The starting design was an antibody Fv that sat against a mostly looped surface of cytochrome B5 from Corynebacterium, touching it with both chains. The structures and binding effects described here were all computed, and none was measured.

Target sequence: MPPNPNVGDATKLERTFTQEELSIIEDRTFTMEEVAEHNGADGKDAYVVVNDVVYDVSNIPSWVRGMHHGVKAGTDATDQFVNSTHDSKTLEKLTVVGGVEP

Starting design: VH: EVQLVESGGGLVQPGGSLRLSCAASGFTLSDYDMSWVRQAPGKGLEWVSVIEDDGKTSYADSVKGRFTISRHNSKNTLYLQMNSLRAEDTAVYYCARDVSGFDVWGQGTTVTVSS VL: DIVMTQSPSFLSASVGDRVTITCRASQGIDIMVAWYQQKPGKAPKLLIYAADRLESGVPSRFSGSGSGTEFTLTISSLQPEDFATYYCQQDSSDPKTTFGQGTKLEIK

This is the structural model for those sequences.
């Protein structure tokens, strides 16, 4: 089979947000220390960061252990996402809960 | 009550084909990554293929181009279509649910490829 | 591919012994390790995930540790039902996962 074209393609970080999502990103910013508290362990919420946007993955069944595809909840998964077979539509299905303070 | 049950194994000649099935109960199969893992007689575990919760598929190099993983969501069933079978494909084939570790396994179905 | 190398491949021990099985990854895999127990004629059973987290229903005498490239499974006091083959697994590579070659634990 040919190589998956999504692997290593950083342009897949370029997604369009709804106005509601943009408002959430602008209104709530997290430090990476705050994100790390949401690590999916011991009943905690599970958050993941991609391209400075914080997503809540707590209710996604495949994230039940606080990890998915070698990505830990509570971490910045931007590089892992770029190097995965997934595309921007995967991000568009997730719940946005804020942005990351630069 | 979470269960996986494989079927479809058997004896087949080299170059032949088989289709394995894995019926899931107690959970929605399409919510999870689902894998096939095989074990040759007296040997260790070898991952074969995965279908991810979003429908993307991947294969071990040893089976690429010959095996196809798929699922039927309304039947809650995972499949492995095996073509161009070789003697080295002889193994017990397990289906398994992946949540950062294979937490649910079926009992396995045996595939024997022999003249 | 990430190669997982277990040691020892074979271990003989007595009931009540403490045993340790080691798994080395060919490159860093953070904590993305699972451990399995397999008895003859049965499917593997998950014991440990995320290097050190105990799967529900697994006895507390089992424990895991490690990060990066070195991982261990420890059984603090062997019971008769613990004689089995043990496998480590890396789940760090997307999409590929690999298993160690196995460690057979037999009664002395």

Residues are numbered sequentially along each chain, not by an antibody scheme. The target's Arg65 formed salt bridges with heavy-chain Asp103 and light-chain Glu55, while its Lys72 paired with light-chain Asp30. Between them, target Met67 and His69 met both chains. The heavy chain also reached target Pro61, Ser62, Thr85 and His86.

## Round 1: heavy-chain 56 and light-chain 32

Relative to the starting design, heavy-chain K56Y/light-chain M32F was predicted to bind better, and it became the reference, the best design so far. In CDR-H2, Tyr56 kept the lysine's contact with target Thr85 and added a hydrogen bond to target Asn4. In CDR-L1, Phe32 lay against target Met67, Gly70 and Lys72, as methionine had. Rigid rings may have suited these surfaces better than flexible chains, but neither mutation was tested alone.

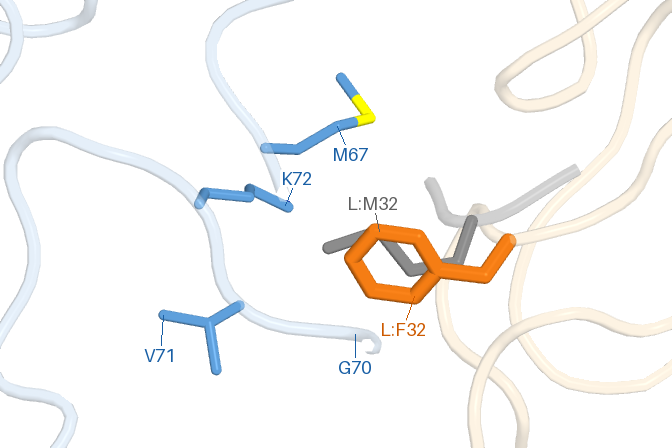
Light-chain M32F, with the old side chain in gray, the new one in orange, and target Met67, Gly70, Val71 and Lys72 in blue. The close-ups each come from a single predicted structure, whose polar contacts are dashed; some don't hold up in repeat predictions, and the text doesn't count them.

## Round 2: light-chain 96

In this binder, light-chain K96W boosted predicted binding and was kept. The CDR-L3 lysine had made no lasting contact, whereas tryptophan rested against target His69 and formed a backbone hydrogen bond to it. A broad aromatic ring plausibly gave the histidine a better surface to lie on.

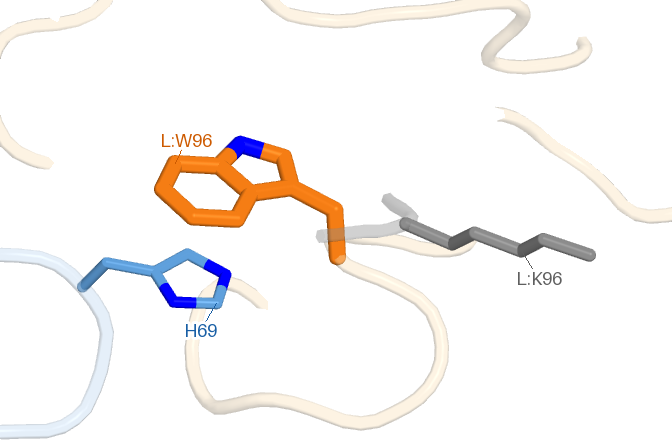
Light-chain K96W beside target His69.

## Round 3: heavy-chain 99

Given heavy-chain V99M, the binder was expected to bind about as before, so valine stayed. At this CDR-H3 position, methionine preserved the packing and backbone hydrogen bond with target Arg65 and also reached target Val64. That extra contact brought no evident benefit.

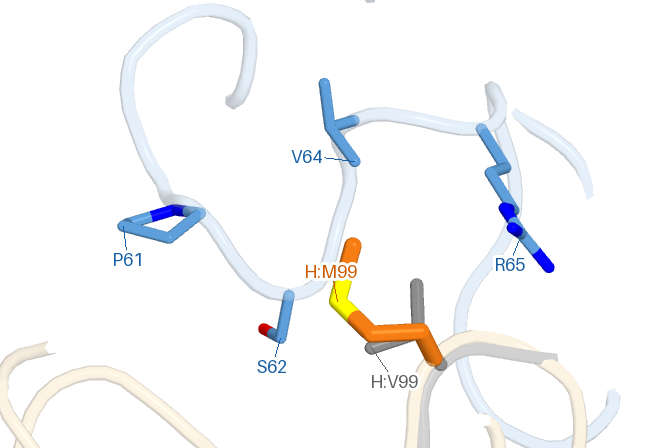
Heavy-chain V99M with target Pro61, Ser62, Val64 and Arg65.

## Round 4: light-chain 92 and 96

The takeaway for light-chain S92W/W96K was that modelled binding deteriorated, and the pair was dropped. In CDR-L3, Trp92 only grazed target His69 and Gly70, losing serine's backbone hydrogen bond to the histidine. Restoring Lys96 removed that position's hold on His69 too, and new contacts from neighbouring light-chain residues did not compensate. Undoing round 2 probably contributed, leaving the effect of Trp92 uncertain.

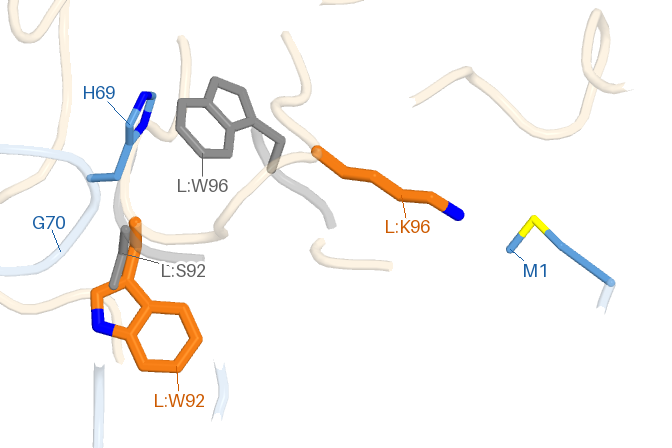
Light-chain S92W/W96K with target Met1, His69 and Gly70.

## Round 5: light-chain 92

Relative to the reference, light-chain S92T was predicted to bind about the same and was not adopted. Threonine made the same backbone hydrogen bond to target His69, and its extra methyl group found no new contact.

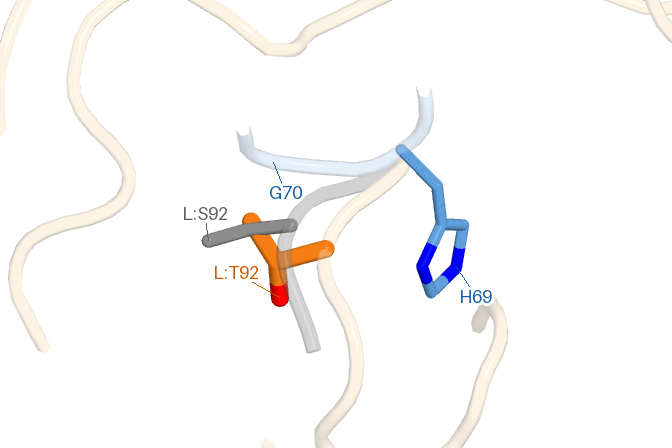
Light-chain S92T near target His69 and Gly70.

## Round 6: heavy-chain 56

In this binder, heavy-chain Y56F did not appreciably alter computed binding, so tyrosine remained. Both rings lay against target Thr85 and His86, suggesting that the hydroxyl added little at this stage.

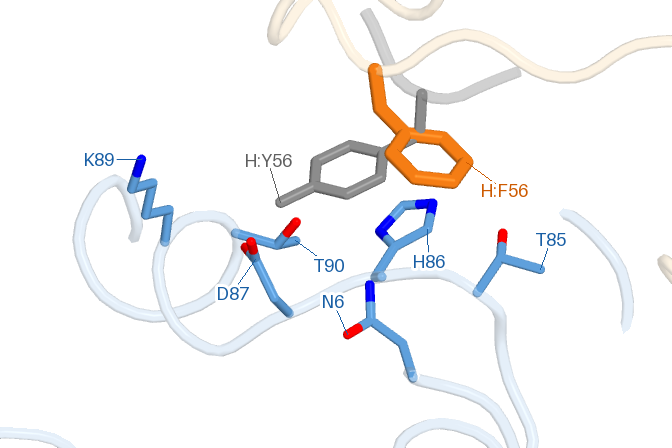
Heavy-chain Y56F with target residues including Thr85, His86, Asp87 and Thr90.

## Round 7: heavy-chain 54

Given heavy-chain D54V, the binder was expected to bind better, and the mutation was carried forward. The CDR-H2 aspartate had only brushed target His86, Thr90 and Lys93, and valine merely brushed His86, so direct contacts explained little. Nearby, heavy-chain Tyr56 gained a hydrogen bond to the backbone of target Asp87. Removing a negative charge with no firm partner may have eased the approach to that acidic residue.

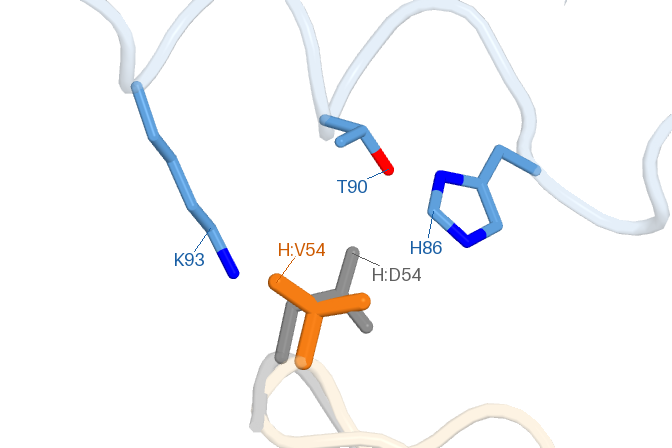
Heavy-chain D54V with target His86, Thr90 and Lys93.

## Round 8: heavy-chain 31 and light-chain 32

For heavy-chain D31H/light-chain F32W, the takeaway was weaker predicted binding, and the reference stood. In CDR-H1, His31 touched target Pro61 as aspartate had, while light-chain Trp32 still covered target Met67, Gly70, Val71 and Lys72. The losses lay around them: the salt bridge from light-chain Asp30 to target Lys72, and hydrogen bonds from heavy-chain Ser100 and light-chain Asp91 to the target backbone at Met67 and Gly70.

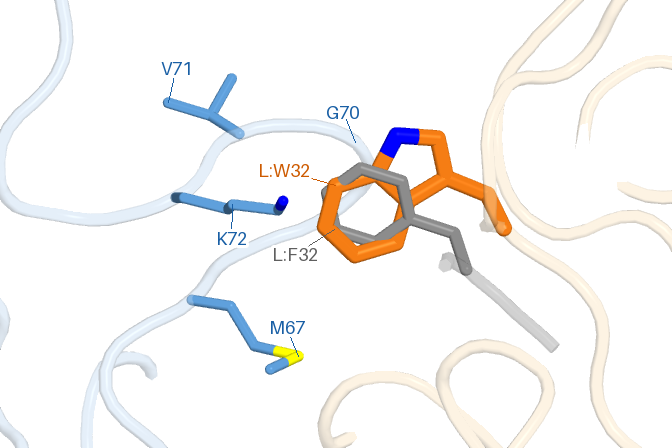
Light-chain F32W with target Met67, Gly70, Val71 and Lys72.

## Round 9: heavy-chain 53

Relative to the reference, heavy-chain D53E was predicted to bind worse and was discarded. The CDR-H2 aspartate had hydrogen-bonded to target Ser62, whereas glutamate only skimmed target Ile60. With the charge unchanged, the extra methylene probably moved the carboxylate out of position. New hydrogen bonding between light-chain Asp91 and target His69 did not offset this.

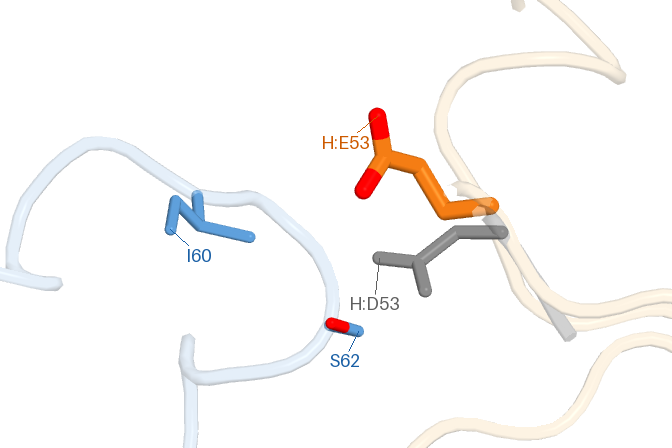
Heavy-chain D53E beside target Ile60 and Ser62.

## Round 10: light-chain 32

In this binder, light-chain F32W alone reduced modelled binding, so phenylalanine stayed. Tryptophan kept the packing and added a hydrogen bond to the backbone of target Gly70, yet the same surrounding bonds vanished as in round 8. The larger ring was therefore enough to cause those losses, perhaps by crowding the target loop.

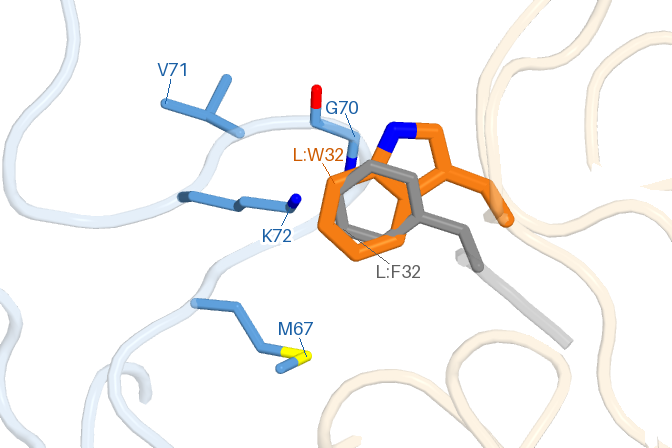
Light-chain F32W among target Met67, Gly70, Val71 and Lys72.

## Round 11: heavy-chain 56

Given heavy-chain Y56D, the binder was expected to bind much the same, and the reference was unchanged. Aspartate still touched target His86 but gave up tyrosine's packing against Thr85 and its hydrogen bonds to Asp87 and Thr90. Those bonds apparently contributed little overall, as can happen when water competes for the same groups.

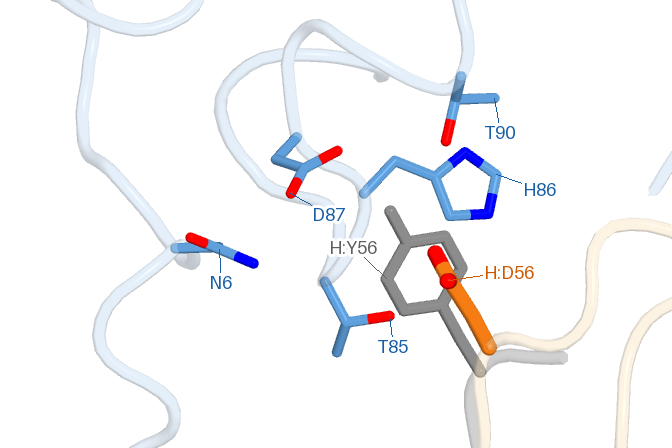
Heavy-chain Y56D with target Asn6, Thr85, His86, Asp87 and Thr90.

## Round 12: heavy-chain 99 and light-chain 92

The takeaway for heavy-chain V99L/light-chain S92G was that predicted binding improved, making this the new reference. Leucine retained valine's contacts with target Arg65 and spread onto target Ser62 and Val64. Glycine lost serine's backbone hydrogen bond to target His69. Other polar contacts disappeared too, including the salt bridge from heavy-chain Asp103 to target Arg65. Leucine's branched shape or glycine's flexibility may have outweighed these losses, but their effects were not separated.

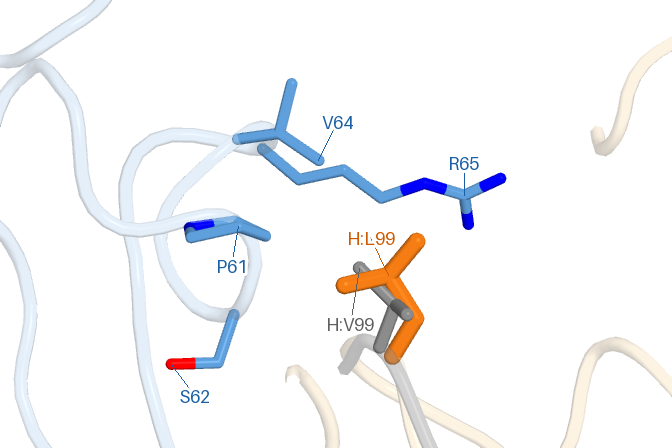
Heavy-chain V99L with target Pro61, Ser62, Val64 and Arg65.

## Round 13: heavy-chain 56 and light-chain 96

Relative to the reference, heavy-chain Y56N/light-chain W96S was predicted to bind worse and was set aside. Asparagine stayed against target His86 and hydrogen-bonded to Thr85 instead of Asp87 and Thr90. Serine lost tryptophan's hold on target His69. Since heavy-chain 56 had tolerated other changes, losing the tryptophan was the likelier cause.

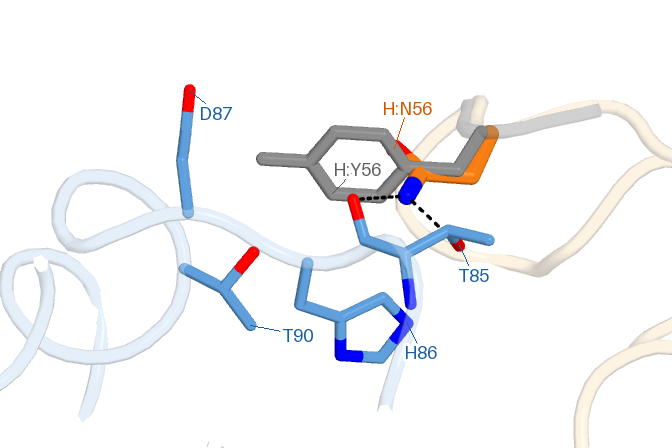
Heavy-chain Y56N with target Thr85, His86, Asp87 and Thr90.

## Round 14: heavy-chain 33 and light-chain 91

Given heavy-chain D33Q/light-chain D91Q, the binder was expected to bind far worse, and neither mutation was kept. In CDR-H1, Gln33 preserved aspartate's packing and hydrogen bond with target His68. In CDR-L3, Gln91 bonded to target His69 and Gly70, which aspartate had only grazed. Some contacts elsewhere were lost, including light-chain Arg53's hydrogen bond to the backbone of target Arg65, but these did not readily explain so large a drop. One or both negative charges may have mattered.

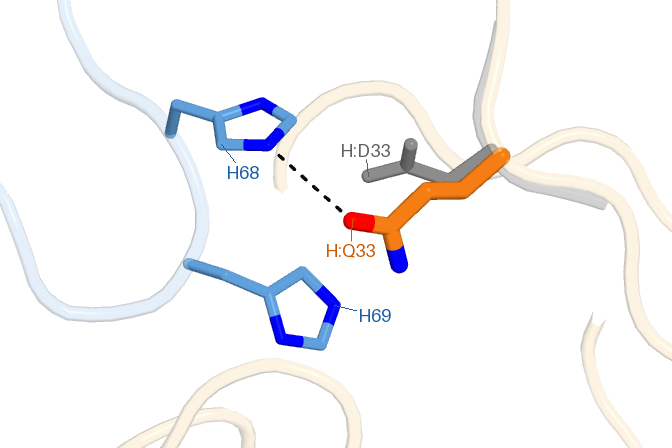
Heavy-chain D33Q beside target His68 and His69.

## Round 15: heavy-chain 56 and light-chain 32

For heavy-chain Y56N/light-chain F32L, the takeaway was a steep fall in computed binding, so the reference held. Asparagine behaved as in round 13, and light-chain Arg53 again lost its bond to target Arg65. Leucine reached only target Gly70, giving up Met67, Val71 and Lys72. This smaller footprint was a plausible cause, although F32L was never tested alone.

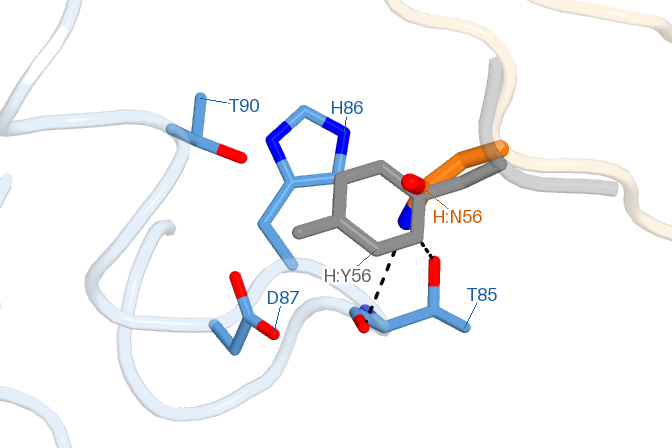
Heavy-chain Y56N near target Thr85, His86, Asp87 and Thr90.

## The final design and what the target favored

The best design emerged in round 12 and was predicted to bind far better than the start. It carried heavy-chain D54V/K56Y/V99L and light-chain M32F/S92G/K96W.

Final design: VH: EVQLVESGGGLVQPGGSLRLSCAASGFTLSDYDMSWVRQAPGKGLEWVSVIEDVGYTSYADSVKGRFTISRHNSKNTLYLQMNSLRAEDTAVYYCARDLSGFDVWGQGTTVTVSS VL: DIVMTQSPSFLSASVGDRVTITCRASQGIDIFVAWYQQKPGKAPKLLIYAADRLESGVPSRFSGSGSGTEFTLTISSLQPEDFATYYCQQDGSDPWTTFGQGTKLEIK

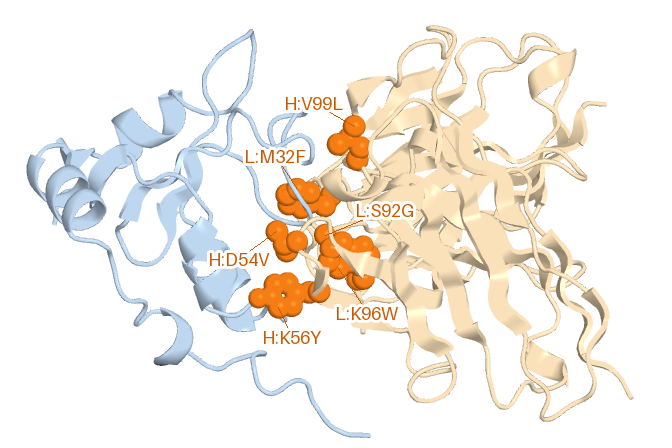
The final complex, with the target in pale blue, the binder in pale orange, and side chains that differ from the start as orange spheres.

The predictions favored a close fit along the target loop from Pro61 to Lys72. On the light chain, that meant tryptophan at 96 against target His69 and phenylalanine at 32 across target Met67, Gly70, Val71 and Lys72. Light-chain Asp30 and Glu55, never varied, supplied acidic partners for target Lys72 and Arg65. On the heavy chain, it meant a short aspartate at 53 for target Ser62, valine over aspartate at 54, and leucine at 99 against target Val64 and Arg65, accompanied by light-chain Gly92. Heavy-chain 56 was more forgiving, accepting phenylalanine or aspartate.

The predictions argued against enlarging light-chain Phe32 to tryptophan or lengthening heavy-chain Asp53. They also disfavored combinations that removed the ring at light-chain 32 or 96, or turned both heavy-chain Asp33 and light-chain Asp91 into glutamine. Overall, they rewarded side chains of suitable size and shape more consistently than added hydrogen bonds.